Biochemist: Which surface does this antibody Fv cover? Its target is small ribosomal subunit protein bS16 from Rickettsia felis.

Target: MAVKIRLARGGAKKRPFYRVVVANATAPRDGDFLEKVGTYNPMLASDNSERVVLKKDRIEYWLGTGAKPTERVAKFIEQAGVTLPEKVKKEMEVKAKNRKVRPSKKEAKEA

Starting antibody: VH: QVQLVQSGAEVKKPGSSVKVSCKASGGTLDDSFMHWVRQAPGQGLEWIGRIYWGVLFPNYNQKFKGRATITADKSTSTAYMELSSLRSEDTAVYYCARTIDTSNTYSAYWGQGTLVTVSS VL: QIQLTQSPSSLSASVGDRVTITCSASSSEGYMYWYQQKPGKAPKAWIYYTSNLASGVPSRFSGSGSGTDYTLTISSLQPEDFATYYCQQKYDTTWTFGGGTKVEIK

Backbone model:
Amino acid sequence: MAVKIRLARGGAKKRPFYRVVVANATAPRDGDFLEKVGTYNPMLASDNSERVVLKKDRIEYWLGTGAKPTERVAKFIEQAGVTLPEKVKKEMEVKAKNRKVRPSKKEAKEA
Amino acid sequence: QVQLVQSGAEVKKPGSSVKVSCKASGGTLDDSFMHWVRQAPGQGLEWIGRIYWGVLFPNYNQKFKGRATITADKSTSTAYMELSSLRSEDTAVYYCARTIDTSNTYSAYWGQGTLVTVSS
Amino acid sequence: QIQLTQSPSSLSASVGDRVTITCSASSSEGYMYWYQQKPGKAPKAWIYYTSNLASGVPSRFSGSGSGTDYTLTISSLQPEDFATYYCQQKYDTTWTFGGGTKVEIK
């Protein structure tokens, strides 16, 4: 798998803001990316339509090339009404099952 | 031993197009970018754009969007930059540069340059 | 889009001098990259990630900086250091180069 769709941190110190980017899977966290395909503003209420803004046509293009979204981005994509590839859905189901047999979310976050 | 070999110098008339090639050898291409940078006589470096070898996806400097087309052929390991509607201001040496950026290292390899002269 | 301002545009110094070249970015975008170019030759990667020397670069070269202000320093100038040095930064998916600093040996 050559590329991923992931979050990249941005924004001010007290006002976190994320870009949704398509990047080479081996690129450093602060490294190059191919395209910005959305934004995520966690400061906005969960029912605010501007909290997550996706370029749906661009995301569909990249998913069609085999790009793999991270689990968080995949949830954003589904919530926006974009169909995920079956391979991605299966991987998310496996990860969800594995979390049930693991330590608390706090402890897993450190792994 | 990454090597980049560019096509030869060209003389062009205003309004025409030029297509410069850059053949890469040595190492794996898929996780790298090929950049195009030009340098007019006595001037600095100017970035034109790039292509990601993994999925052949280009990005452009907005200044050149609409005139520059960057492509690549994985089977020949060759990248191309085509510049259309040439003007005398496009006279420059055109370089390709291949970059590999990993979590611990950064490498940049440059071709020898291709002089493009635009004159009437 | 960012702008990179290099200073000075040129300088003349003696062998053995300490030389400092500055590069100021219009906004804070992370790492600075430096390239050396000799007349008639392609640029060479010189410093990456602000302070790491590229392969084969002599230890008399160093890079530093953060935020918007970055420097390339030559601790003891040698005759082979005659060249033009360019700073470069990445913004979004684009590269921007500084205007260059030509270093001449007296």
């Amino acid at each position: 798998m050559a590329v991923k769709i992931r979050l990249a941190r941005g924004g001010a110190k007290k006002r976190p803001f994320y870009r949704v980017v398509v990047a080479n899977a081996t690129a450093p966290r602060d490294g190059d990316f191919l395209e910005k395909v959305g934004t995520y503003n966690p400061m906005l209420a969960s029912d605010n339509s501007e909290r997550v803004v996706l370029k749906k046509d661009r995301i569909e293009y990249w998913l069609g090339t085999g790009a793999k979204p991270t689990e968080r981005v995949a949830k954003f994509i589904e919530q926006a009404g974009v169909t995920l590839p079956e391979k991605v859905k299966k991987e998310m189901e496996v990860k969800a099952k594995n979390r049930k047999v693991r330590p608390s979310k706090k402890e897993a976050k450190e792994a | 031993q990454v090597q980049l070999v560019q096509s030869g110098a060209e003389v062009k008339k205003p309004g025409s197009s030029v297509k410069v090639s850059c053949k890469a050898s040595g190492g794996t291409l898929d996780d790298s970018f090929m950049h195009w940078v030009r340098q007019a006589p006595g001037q600095g470096l100017e970035w034109i754009g790039r292509i990601y070898w993994g999925v052949l996806f280009p990005n452009y400097n907005q200044k050149f969007k609409g005139r520059a087309t960057i492509t690549a052929d994985k089977s020949t390991s060759t990248a191309y930059m085509e510049l259309s509607s040439l003007r005398s201001e496009d006279t420059a040496v055109y370089y390709c540069a291949r970059t590999i950026d990993t979590s611990n290292t950064y490498s940049a390899y440059w071709g020898q340059g291709t002089l493009v002269t635009v004159s009437s | 889009q960012i702008q990179l301002t290099q200073s000075p545009s040129s300088l003349s110094a003696s062998v053995g001098d300490r030389v400092t070249i500055t590069c100021s970015a219009s906004s804070s975008e992370g790492y600075m990259y430096w390239y050396q170019q000799k007349p008639g030759k392609a640029p060479k990667a010189w410093i990456y990630y602000t302070s790491n020397l590229a392969s084969g670069v002599p230890s008399r070269f160093s890079g530093s900086g953060s935020g918007t202000d970055y420097t390339l320093t030559i601790s003891s100038l040698q005759p082979e250091d005659f060249a033009t040095y360019y700073c470069q930064q990445k913004y979004d998916t684009t590269w921007t180069f500084g205007g260059g600093t030509k270093v001449e040996i007296k």

Structural biologist: It covers a patch of strands and loops beside a helix, mixing hydrophobic and charged side chains. Structures and shifts in binding are all predictions, not measurements. H: and L: mark the heavy and light chains, each numbered sequentially; target residues have no prefix. Each design modifies the template, the best so far.

Biochemist: What does F to W at position H:33 do?

Structural biologist: It is predicted to bind better. Phenylalanine lies against D32 and L34, while the larger tryptophan also reaches target F33, which may explain the gain. L:D92 adds salt bridges to R19 and K36. This becomes the template.

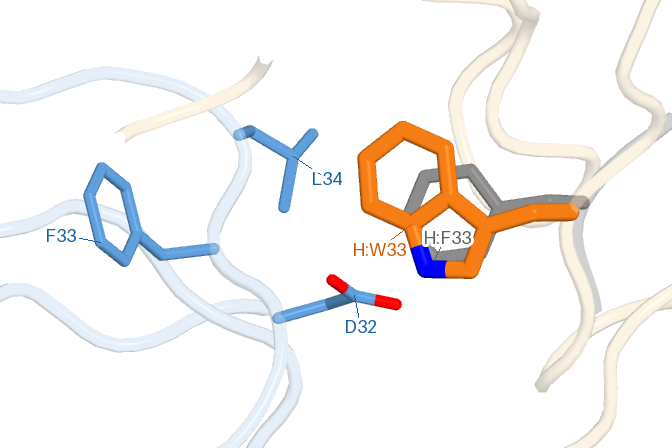
F to W at position H:33, with the old side chain gray, the new orange, and target D32, F33 and L34 blue. The close-ups each come from a single predicted structure, whose polar contacts are dashed; the discussion ignores those that don't recur across predictions.

Biochemist: And D to V at position H:31, W to H at H:33 and K to F at L:90?

Structural biologist: Predicted binding is far worse, with no reliable placement of the antibody. The old residues supply a hydrogen bond to N24, aromatic packing and a salt bridge to D32, respectively. Any of those could matter. The template stays.

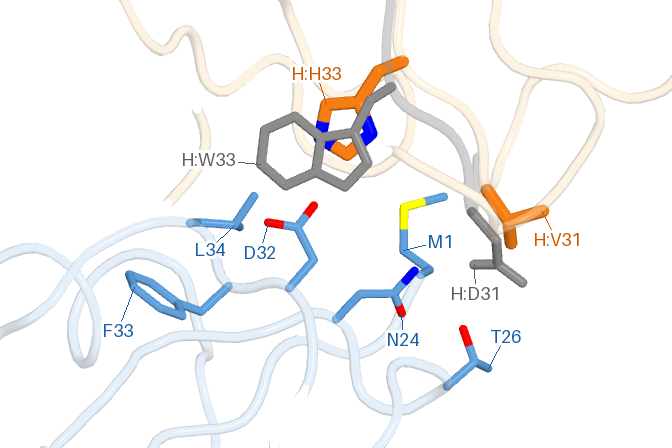
W to H at H:33 and D to V at H:31, with N24, D32, F33 and L34.

Biochemist: What about Y to F at position H:52, F to H at H:57 and N to R at H:104?

Structural biologist: This design is predicted to bind better. H:F52 gives up a hydrogen bond to N24 but still rests against N24 and L34. H:H57 keeps the packing with L34 and W62, and its polar ring adds a hydrogen bond to the L34 backbone. H:104 makes no lasting contact either way, and L:D92 loses its salt bridges. All three changes carry forward, with no separate credit.

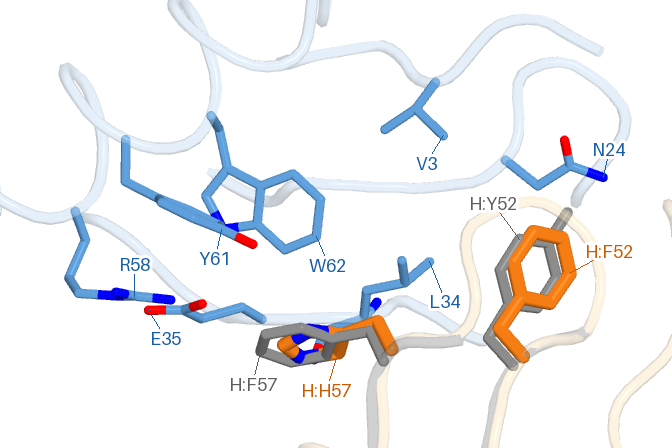
F to H at H:57 and Y to F at H:52, with N24, L34 and W62.

Biochemist: How about W to F at position H:33, H to F at H:57 and S to G at H:103?

Structural biologist: Binding is predicted to be about the same. H:33 trades target F33 for D32, H:57 loses its hydrogen bond, and glycine only grazes P28, where serine packed. A regained salt bridge from L:D92 to R19 may compensate. The template stands.

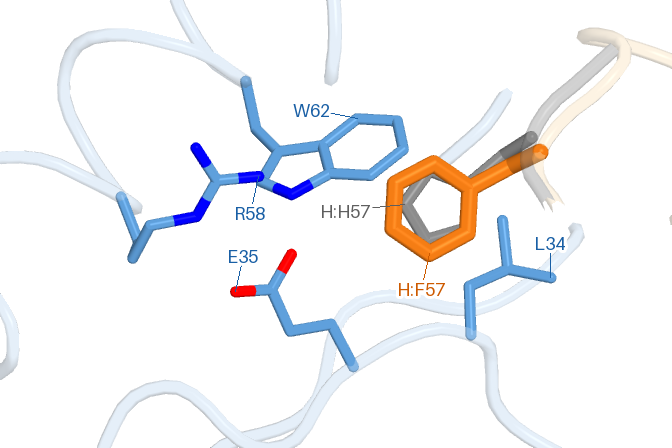
H to F at H:57, with L34 and W62.

Biochemist: And W to Y at position H:33, H to F at H:57 and S to D at H:103?

Structural biologist: That is predicted to bind worse, and is dropped. The same contacts at H:33 and H:57 go, while H:103 leaves P28 for a backbone hydrogen bond with T26. That bond needs no carboxylate, so the added charge may go unrewarded.

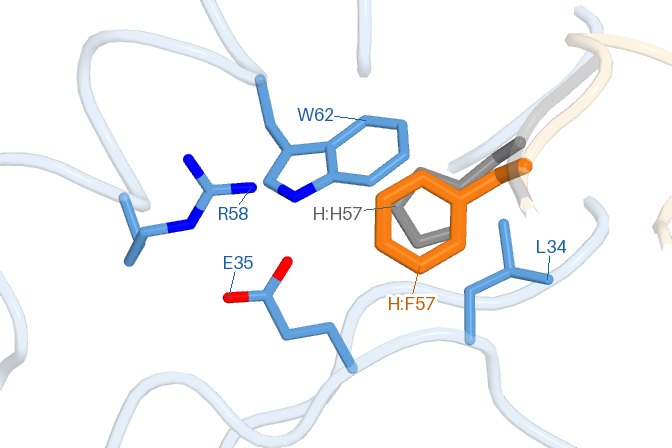
H to F at H:57, beside L34, E35, R58 and W62.

Biochemist: What of W to F at position H:33, F to Y at H:52 and H to F at H:57?

Structural biologist: These reversions are predicted to bind far worse, so none is kept. Tyrosine regains its hydrogen bond to N24, while H:33 loses target F33 and H:57 its bond to L34. Both phenylalanines are tolerated alongside H:G103, so suspicion falls on tyrosine, whose hydroxyl may be costly to bury.

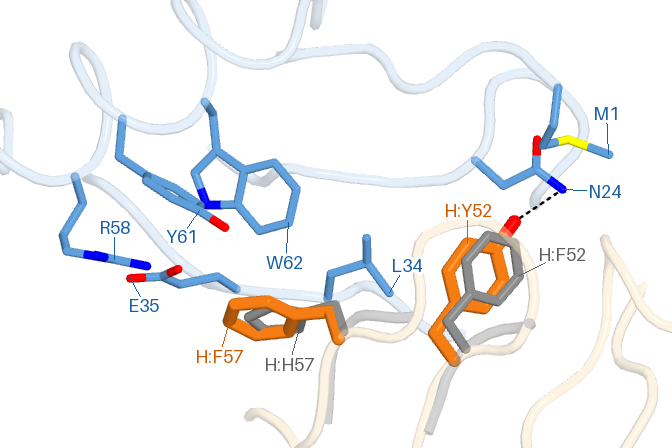
H to F at H:57 and F to Y at H:52, with N24, L34 and W62.

Biochemist: And S to L at position H:107?

Structural biologist: Leucine is predicted to bind better and enters the template. Neither residue steadily touches the target, but H:T102 gains hydrogen bonds to T26 and the A27 backbone, and H:D101 no longer sits near the like-charged D32. Leucine may reshape their loop, CDR-H3, although H:V55 loses contact with V3 and W62.

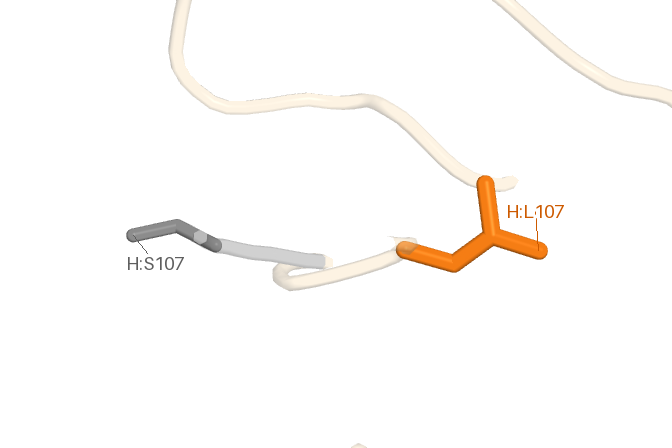
S to L at H:107, with the old binder laid onto the new pose and no target residue close enough to draw.

Biochemist: What follows from W to G at position H:33, R to K at H:50 and S to N at H:103?

Structural biologist: Far worse predicted binding, so the template holds. Glycine loses tryptophan's packing against F33 and L34. Lysine keeps the D32 salt bridge but not arginine's hydrogen bond to the F33 backbone. H:103 remains peripheral, so the other two are likelier causes.

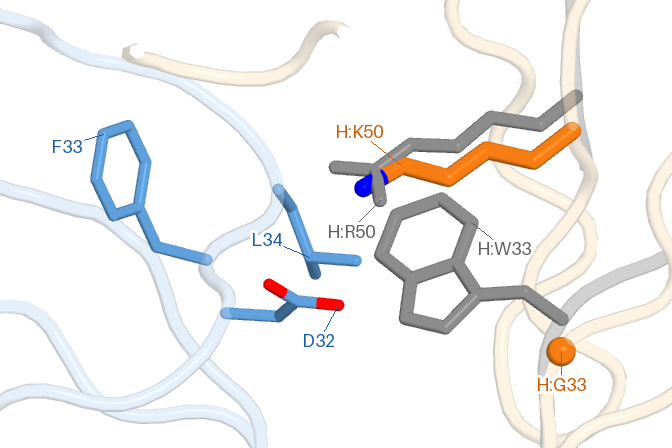
R to K at H:50 and W to G at H:33, with D32, F33 and L34.

Biochemist: And D to L at position L:92?

Structural biologist: Predicted binding hardly moves. In this template, aspartate forms salt bridges with R19 and K36 and touches F33. Leucine lies against all three, perhaps replacing charge attraction with packing. Aspartate stays.

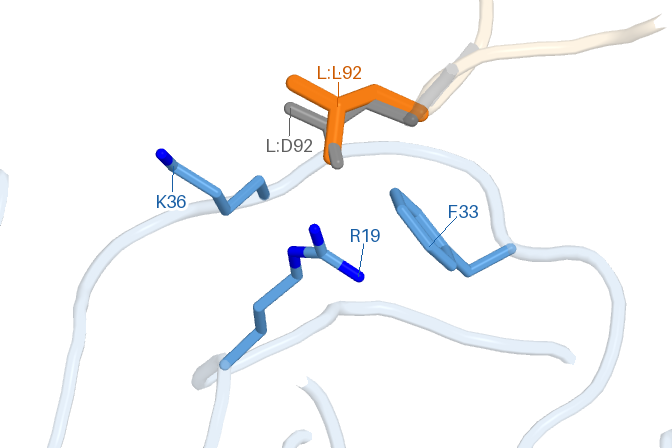
D to L at L:92, with R19, F33 and K36.

Biochemist: How do L to I at position H:29, W to F at H:33 and T to S at H:105 fare?

Structural biologist: Together they are predicted to bind worse and are discarded. H:29 has no lasting contact. Serine adds a hydrogen bond to D32, but L:K90 loses its salt bridge there, H:33 loses target F33, and H:H57 its bond to L34.

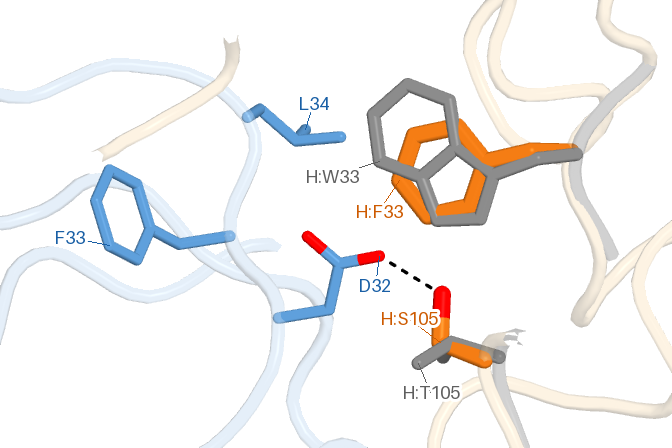
W to F at H:33 and T to S at H:105, with D32, F33 and L34.

Biochemist: What about H to V at position H:57?

Structural biologist: Valine is predicted to bind worse. It retains W62 but loses both packing and hydrogen bonding with L34, probably because it is too short. H:W33 also loses target F33. Histidine stays.

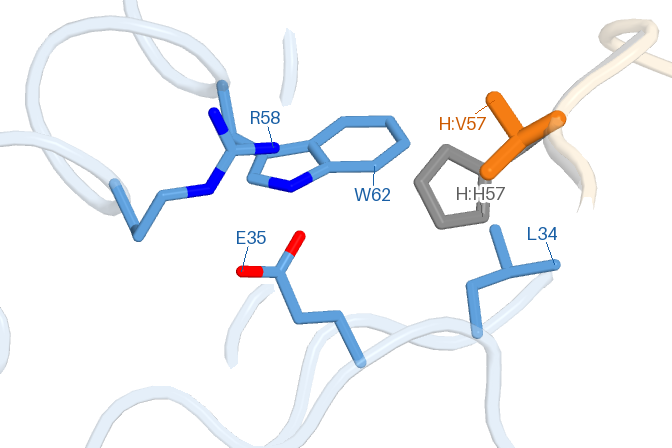
H to V at H:57, with L34 and W62.

Biochemist: And W to F at position H:33, F to Y at H:52 and T to V at L:94?

Structural biologist: The prediction is far worse binding, leaving the template unchanged. Tyrosine bonds to N24, but H:33 loses target F33 and H:H57 lets go of L34. L:94 has no steady contact. Tyrosine is again suspect, though not isolated.

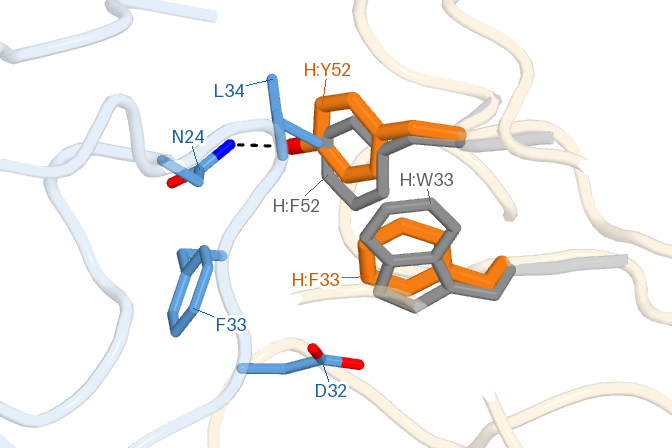
W to F at H:33 and F to Y at H:52, with N24, F33 and L34.

Biochemist: What does H to F at position H:57 do alone?

Structural biologist: It is predicted to bind about as well. The hydrogen bond disappears, but the ring still spans L34 and W62. Given valine's result, that reach seems more important than the bond. The template keeps histidine.

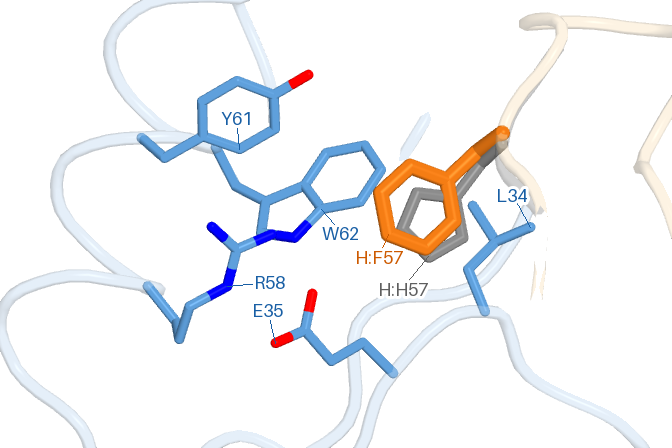
H to F at H:57, with L34, Y61 and W62.

Biochemist: And F to Q at position H:52, N to V at H:59 and D to L at L:92?

Structural biologist: This is predicted to bind far worse, with no trustworthy pose. The L:92 change is tolerated alone, which points to losing the H:52 ring against N24 and L34, the H:59 hydrogen bond to the L34 backbone, or both.

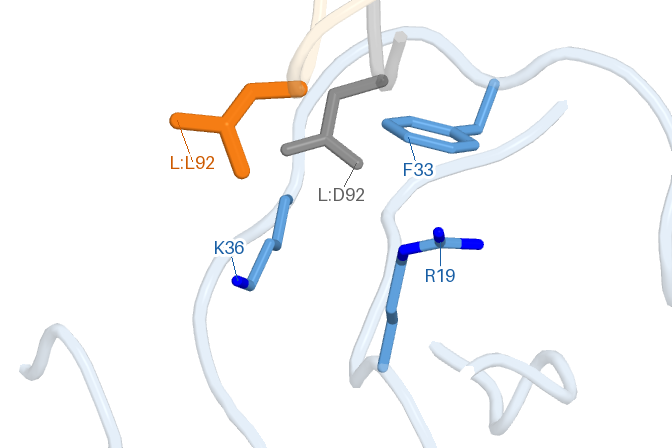
D to L at L:92, beside R19, F33 and K36.

Biochemist: Which design is best overall?

Structural biologist: The template carrying H:W33, H:F52, H:H57, H:R104 and H:L107. Its interface is confidently modelled, and it is predicted to bind far better than the start.

Sequence: VH: QVQLVQSGAEVKKPGSSVKVSCKASGGTLDDSWMHWVRQAPGQGLEWIGRIFWGVLHPNYNQKFKGRATITADKSTSTAYMELSSLRSEDTAVYYCARTIDTSRTYLAYWGQGTLVTVSS VL: QIQLTQSPSSLSASVGDRVTITCSASSSEGYMYWYQQKPGKAPKAWIYYTSNLASGVPSRFSGSGSGTDYTLTISSLQPEDFATYYCQQKYDTTWTFGGGTKVEIK

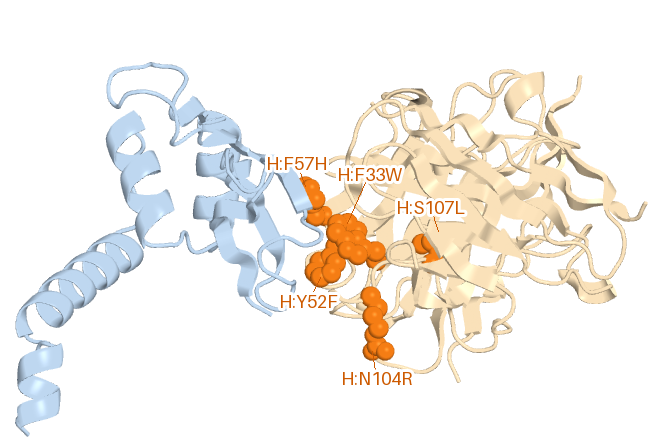
The final complex, target pale blue and binder pale orange, with changed side chains as orange spheres.

Biochemist: So what does this target want?

Structural biologist: The predictions favor rings around L34: tryptophan at H:33, probably phenylalanine at H:52, and histidine or phenylalanine at H:57, reaching W62. They favor keeping the polar partners too, though none is tested alone: H:R50 and L:K90 for D32, H:N59 for the L34 backbone, and H:T102 for T26 and A27. Leucine at H:107 seems to help indirectly, and L:92 accepts aspartate or leucine. They discourage valine at H:57 and, judging from combined changes, shrinking H:33 or putting tyrosine or glutamine at H:52.